A glutamate in the loop near its N terminus stands out on the target, large ribosomal subunit protein uL29 from Candidatus Doudnabacteria. The starting binder, a nanobody, gathers several side chains around it and also reaches the neighbouring helices. Every structure and outcome here is computed, and none comes from an assay.

Target: MATEFYQSVELRTKTPEQLQRILSERQEKYRHLRFKVSSREVKNHRELRYMRREIARIQTTLNQKRAGAQPAADATK

Starting nanobody: QVQLQESGGGLVQAGGSLRLSCAASGSAVSEYMTTWYRQAPGKQREWVATMFTLGFTNYASSVEGRFTLSRDNAKNTVYLQMNSLKPEDTAVYYCNLADDDEDYWGQGTQVTVSS

Modelled complex:
Amino acid sequence: MATEFYQSVELRTKTPEQLQRILSERQEKYRHLRFKVSSREVKNHRELRYMRREIARIQTTLNQKRAGAQPAADATK
Amino acid sequence: QVQLQESGGGLVQAGGSLRLSCAASGSAVSEYMTTWYRQAPGKQREWVATMFTLGFTNYASSVEGRFTLSRDNAKNTVYLQMNSLKPEDTAVYYCNLADDDEDYWGQGTQVTVSS
């Protein structure tokens, strides 16, 4: 079930350094699982999909923390 | 066709330990995501812990630090080691093996923790 993966609420409580560590770990596991799925060693496309979504949430949260500057005050965007 | 047999439940005093087993036949457990759920009388079934296909694990916050998943591929079995048990852990525990196509359940094993 998707609830077994980090959600944005939990991720917001973490520091950028913690998020980077988790992100790196999940990206490595994602690549490894993708390889096993593509080689038909396992049938876990659902797990792969949920991992990809978790990685996206981590990246989004990390970007938000790094862009801590007020985007609404930055008219160049 | 995969068949599951849970075992290891029983009566234990608070602070005690039990090890639950989920033994599979028909396919290798390492090909599946393995999840333990529990259900106490009158309550909704609750997620406890999951072992993902590559062997890394996630735990519900209520059990993290007290429960540990492990897998023995030679015996085709996933274990849930439950330490520091509390009366609140009293429930029927169910093992689930799942992939994209299939979803297998055991019949459950009763864990009762007395105060």

Numbering is sequential along each chain, not by an antibody scheme. Substitutions are always in the binder, and each variant is compared with the parent sequence, the best design so far.

## Variant 1

Q: Thr53 in CDR2 hydrogen-bonds to target Glu47 through side chain and backbone. Thr53Asp: keep or toss?

A: Toss; predicted binding worsens. No reliable pose emerges, perhaps because two carboxylates now repel each other.

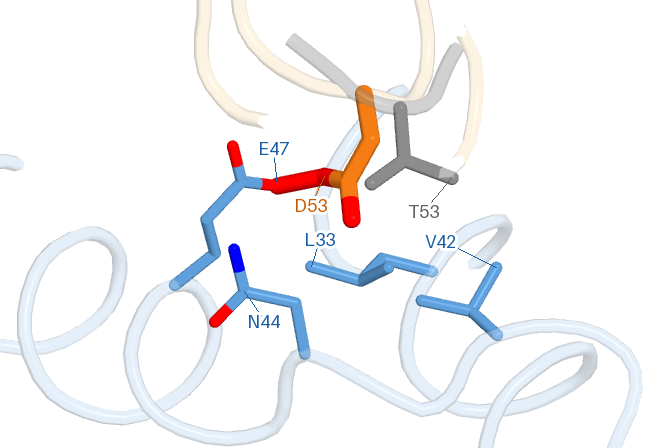
Thr53Asp near target Leu33, Asn44 and Glu47, with the old side chain gray, the new one orange and the target blue. The close-ups each come from a single predicted structure, whose polar contacts are dashed; the discussion ignores those that don't recur across predictions.

## Variant 2

Q: Asp99 in CDR3 rests against target Lys43, and its backbone hydrogen-bonds to target Arg46. What is the impact of Asp99Glu?

A: Predicted binding strength is about the same, so the parent stays. Glutamate only grazes target Lys43, Asn44 and Arg46, suggesting that the old contacts contribute little.

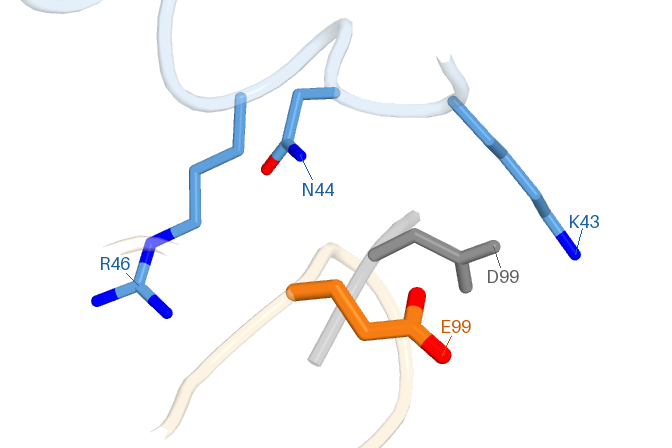
Asp99Glu with target Lys43, Asn44 and Arg46.

## Variant 3

Q: Leu54 in CDR2 lies against target Lys29, His32, Leu33 and Lys36. Does Leu54Ala reduce the binder's hold?

A: No, the predicted hold is much the same, and the parent stays. Alanine just brushes target Lys36 and Val42, and the binder shifts. New packing, including binder Trp47 against target Phe5 and Tyr6, may offset the lost contacts.

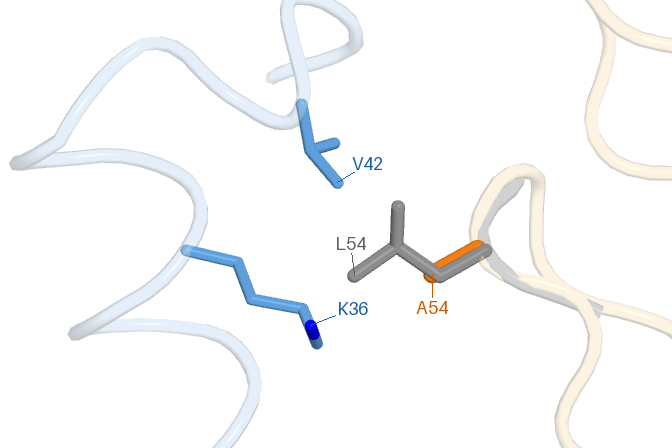
Leu54Ala near target Lys36 and Val42, with the old binder laid onto the new pose.

## Variant 4

Q: Ser30 in CDR1 has no steady contact with the target. Should Ser30Thr go into affinity maturation?

A: Yes; it seems to boost predicted binding greatly, and this becomes the parent sequence. Threonine makes no steady contact either, so its contacts do not explain the gain. Its branched side chain might steady the loop.

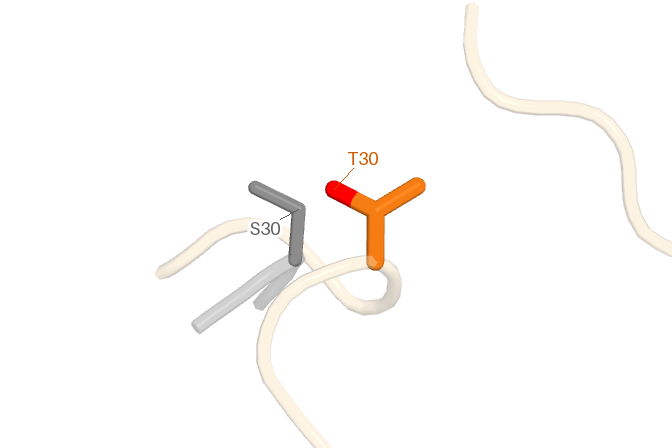
Ser30Thr, with no target residue close enough to draw.

## Variant 5

Q: Thr35 in CDR1 lightly touches target Glu4. Thr35Lys: keep or toss?

A: Toss; predicted binding worsens sharply, and the binder has no convincing placement. The charge complements glutamate, but lysine may be too long for this spot.

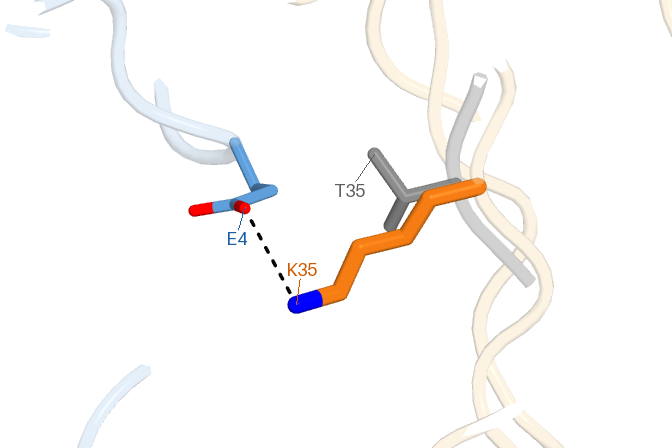
Thr35Lys beside target Glu4.

## Variant 6

Q: Leu54 still covers target Lys29, His32, Leu33 and Lys36. What is the impact of Leu54Ser?

A: Predicted binding strength falls steeply, with no dependable pose. Since alanine was tolerated in the earlier parent, lost bulk is probably not the whole reason. A hydroxyl may suit this largely nonpolar patch poorly.

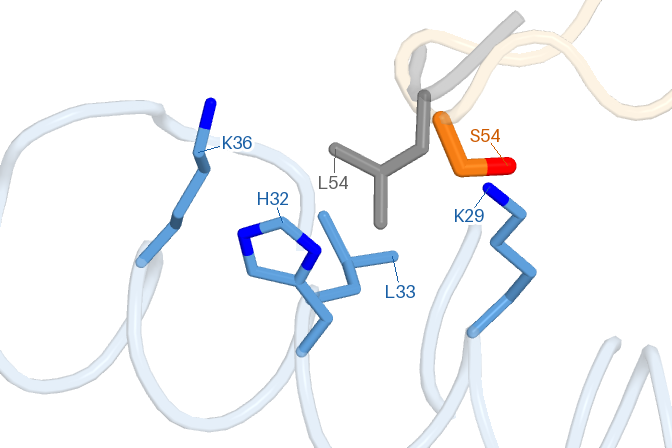
Leu54Ser laid onto the earlier pose, with target Lys29, His32, Leu33 and Lys36.

## Variant 7

Q: Thr53 now sits against target Leu33 and hydrogen-bonds to target Asn44 and Glu47. Does Thr53Ile reduce the hold?

A: Yes, the predicted hold is greatly reduced, and the pose is uncertain. Isoleucine keeps the branching but, like aspartate, lacks the hydroxyl that probably anchors this position.

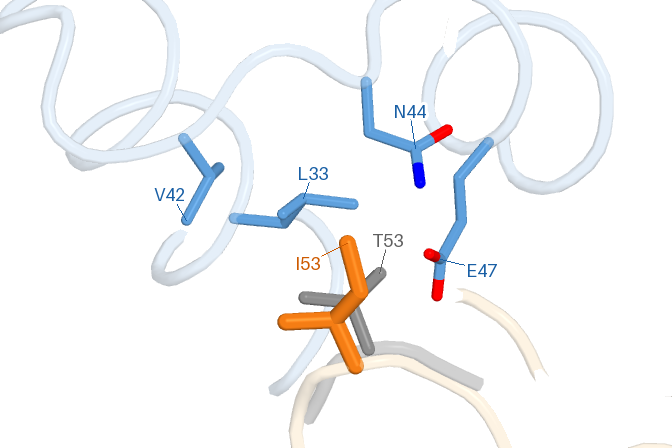
Thr53Ile with target Leu33, Asn44 and Glu47.

## Variant 8

Q: Leu54 spans its helical patch, while Ala98 in CDR3 grazes target Asn44. Should Leu54Ile + Ala98Gly go into affinity maturation?

A: No; the pair seems to undermine predicted binding badly. Isoleucine retains only target Leu33 and Lys36, while the glycine backbone hydrogen-bonds to target Asn44. The binder shifts, losing hydrogen bonds from its Thr53 to target Asn44 and its Asn58 to target Glu4. These losses may matter, but neither substitution can be blamed alone.

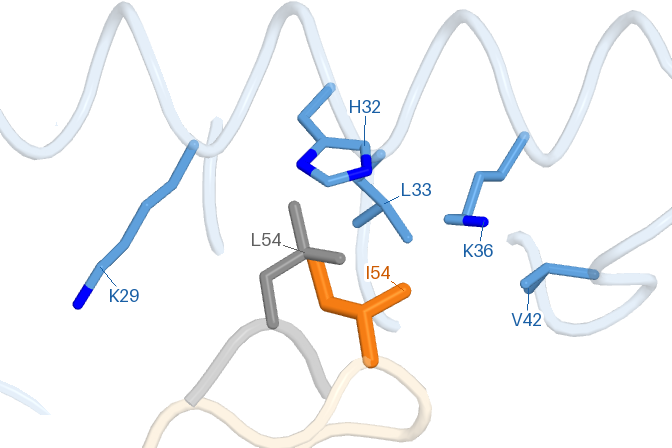
Leu54Ile with target Lys29, His32, Leu33 and Lys36.

## Variant 9

Q: Asn58 in CDR2 touches target Tyr6 and hydrogen-bonds to target Arg26, Glu54 and the Glu4 backbone. Ala98 skims target Asn44. Asn58Thr + Ala98Val: keep or toss?

A: Toss; predicted binding is far worse. Threonine meets target Phe5, but of the hydrogen bonds keeps only the one to Arg26. Valine touches target Arg46 and bonds to Asn44 through its backbone, while binder Thr53 loses its bond to that asparagine. Removing the amide's network is a plausible cause, though valine may contribute.

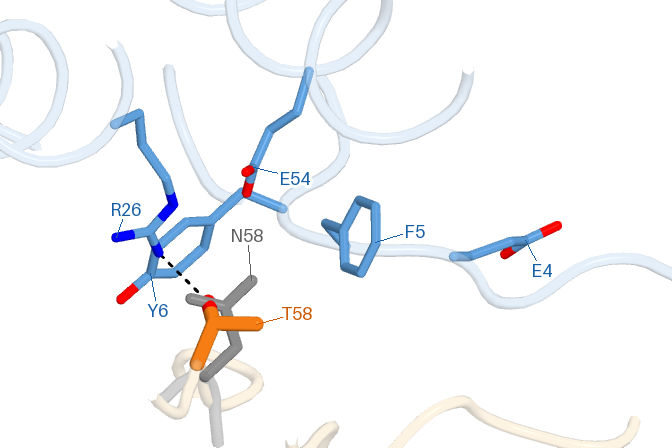
Asn58Thr with target Glu4, Tyr6, Arg26 and Glu54.

## Variant 10

Q: Met33 in CDR1 lies against target Glu4 and Glu47. What is the impact of Met33Gln?

A: Predicted binding strength increases, and the variant becomes the parent. Glutamine hydrogen-bonds to target Glu4, although binder Tyr37 loses its own bond there. An amide probably suits these acidic surroundings better than methionine does.

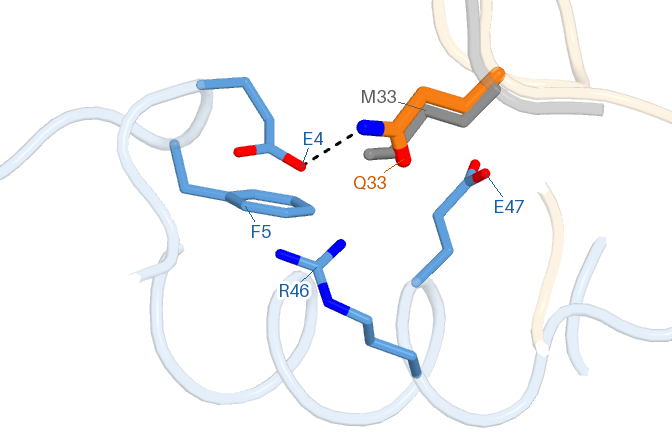
Met33Gln with target Glu4 and Glu47.

## Variant 11

Q: Thr53 bonds to target Asn44 and Glu47. Asp100 in CDR3 nestles along target Lys43 to Arg46, hydrogen-bonding to the backbone and to His45. Does Thr53Asp + Asp100Gly reduce the hold?

A: Yes, the predicted hold drops drastically, leaving no trustworthy pose. Glycine cannot make aspartate's side-chain bonds, but Thr53Asp was already unfavorable alone, so glycine's share is unknown.

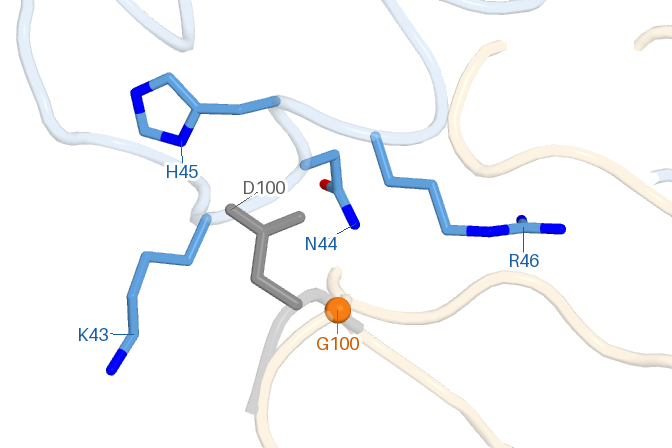
Asp100Gly laid onto the earlier pose, with target Lys43, Asn44, His45 and Arg46.

## Variant 12

Q: Thr50 in CDR2 presses against target Glu4. Should Thr50Arg go into affinity maturation?

A: No; it seems to undermine predicted binding severely, and no clear binding mode remains. As with lysine at position 35, crowding may outweigh charge attraction.

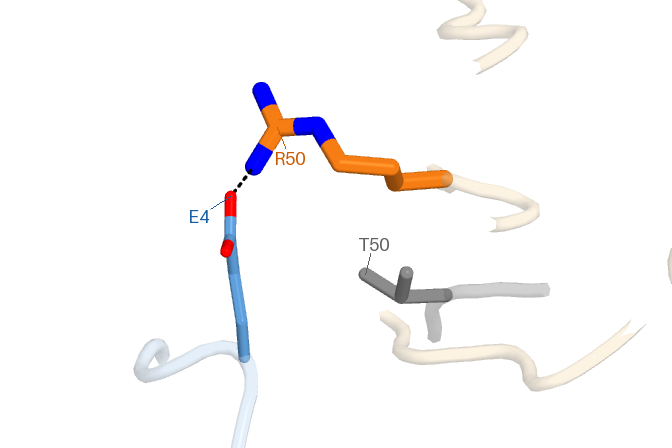
Thr50Arg beside target Glu4.

## Variant 13

Q: Glu31 in CDR1 brushes target Val42 and Asn44, while Thr53 bonds to target Asn44 and Glu47. Glu31Asn + Thr53Tyr: keep or toss?

A: Toss; predicted binding worsens greatly, with no settled pose. Tyrosine's hydroxyl probably sits too far out to replace threonine's, though an effect of Glu31Asn cannot be excluded.

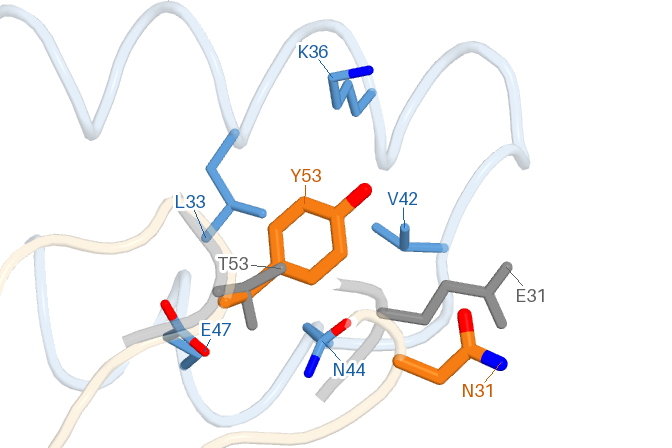
Glu31Asn + Thr53Tyr with target Leu33, Val42, Asn44 and Glu47.

## Variant 14

Q: Gln33 touches and hydrogen-bonds to target Glu4. What is the impact of Gln33Lys?

A: Predicted binding strength decreases, so glutamine stays. Lysine forms a salt bridge with target Glu4, but binder Trp47 loses contact with target Thr3. The bridge may not repay the cost of drawing a charge out of water.

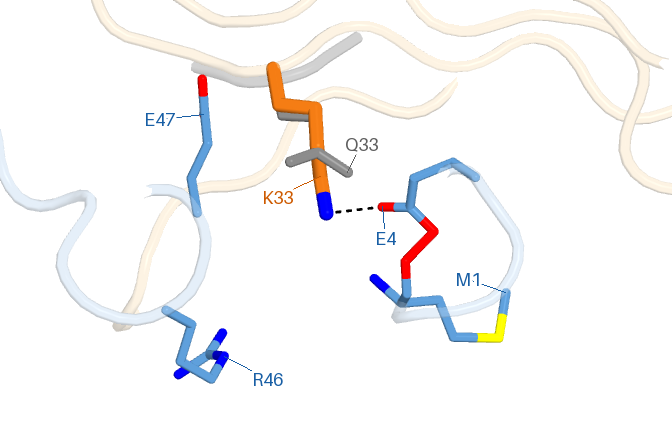
Gln33Lys with target Glu4, Arg46 and Glu47.

## Variant 15

Q: Tyr59 in CDR2 grazes target Tyr6, and Asp99 grazes target Lys43 and Asn44. Does Tyr59Met + Asp99Asn reduce the hold?

A: No, the predicted hold becomes firmer, and both substitutions enter the parent sequence. The methionine backbone hydrogen-bonds to target Tyr6, while asparagine's contacts remain faint. The new bond may help, but neither substitution is tested alone.

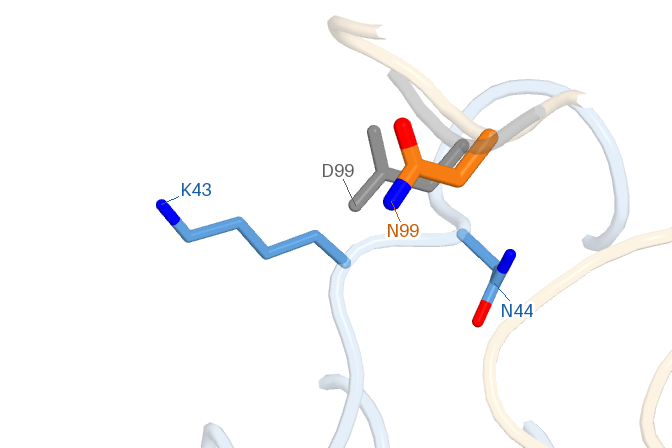
Asp99Asn with target Lys43 and Asn44.

## Variant 16

Q: Leu54 rests on target Lys29, His32, Leu33 and Lys36. Should Leu54Pro go into affinity maturation?

A: No; it seems to weaken predicted binding greatly, and the binder cannot be placed reliably. Proline restricts the backbone and may distort the loop next to binder Thr53.

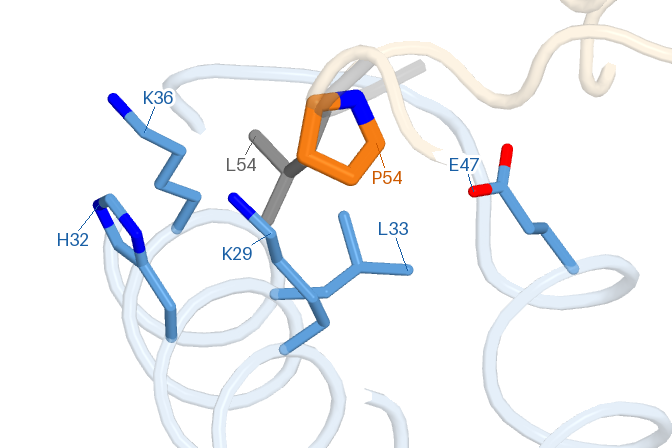
Leu54Pro laid onto the earlier pose, with target Lys29, His32, Leu33 and Lys36.

## Variant 17

Q: Phe52 in CDR2 fits against target Glu4, Phe5 and Glu47. Phe52Leu: keep or toss?

A: Toss; predicted binding is much worse, without a credible pose. Leucine is also hydrophobic, so the ring's size and flat shape probably matter.

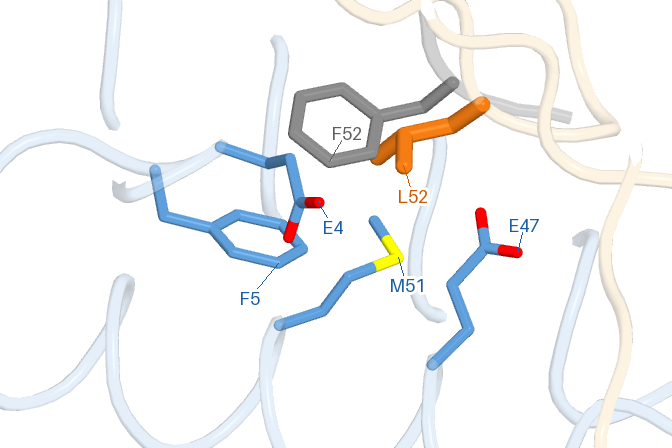
Phe52Leu with target Glu4, Phe5 and Glu47.

## Variant 18

Q: Phe56 in CDR2 lies against target Arg26, Lys29 and Met51. What is the impact of Phe56Tyr?

A: Predicted binding strength is essentially unchanged, so the parent stays. Tyrosine keeps those contacts and also reaches target Glu25. Its hydroxyl appears to fit without adding much.

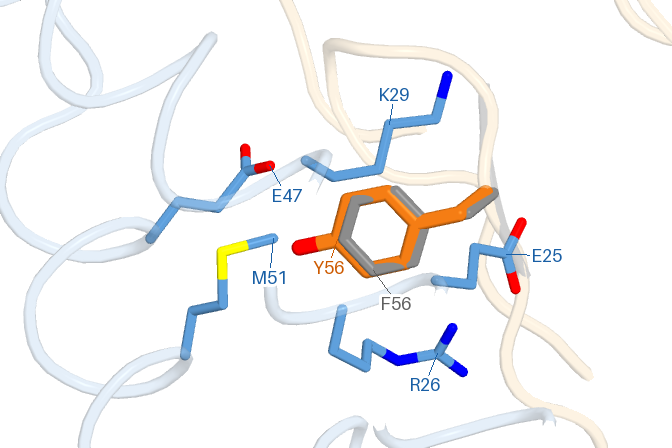
Phe56Tyr with target Glu25, Arg26, Lys29 and Met51.

## What this target wants

The best design is variant 15, carrying Ser30Thr + Met33Gln + Tyr59Met + Asp99Asn. It is predicted to bind far better than the start, with a confidently modelled interface.

Final nanobody: QVQLQESGGGLVQAGGSLRLSCAASGSAVTEYQTTWYRQAPGKQREWVATMFTLGFTNMASSVEGRFTLSRDNAKNTVYLQMNSLKPEDTAVYYCNLANDDEDYWGQGTQVTVSS

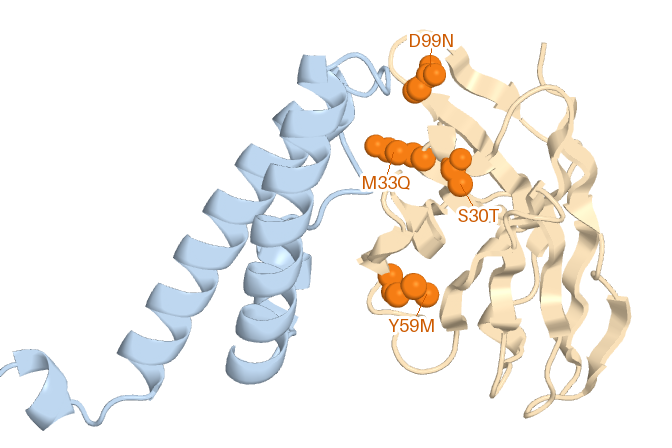
The final complex, target pale blue and binder pale orange, with side chains that differ from the start as orange spheres.

Around target Glu4, the predictions favor a neutral amide at binder position 33, compact threonines at 35 and 50, and an aromatic ring at 52, with Trp47 alongside. Binder Asn58 links this loop to target Arg26 and Glu54.

Along the helices, they favor Thr53, whose small hydroxyl-bearing side chain serves target Asn44 and Glu47, and leucine at 54, although alanine is tolerated in the starting design. Either phenylalanine or tyrosine suits position 56.

In CDR3, Asp100 grips target Lys43 to Arg46 and Asp101 forms a salt bridge with target Lys43, though neither is tested alone. The predictions also favor Thr30, away from the interface, and Met59 with Asn99 as a pair.

They argue against long positive side chains near target Glu4, against replacing binder Phe52 or Thr53, and against serine or proline at position 54.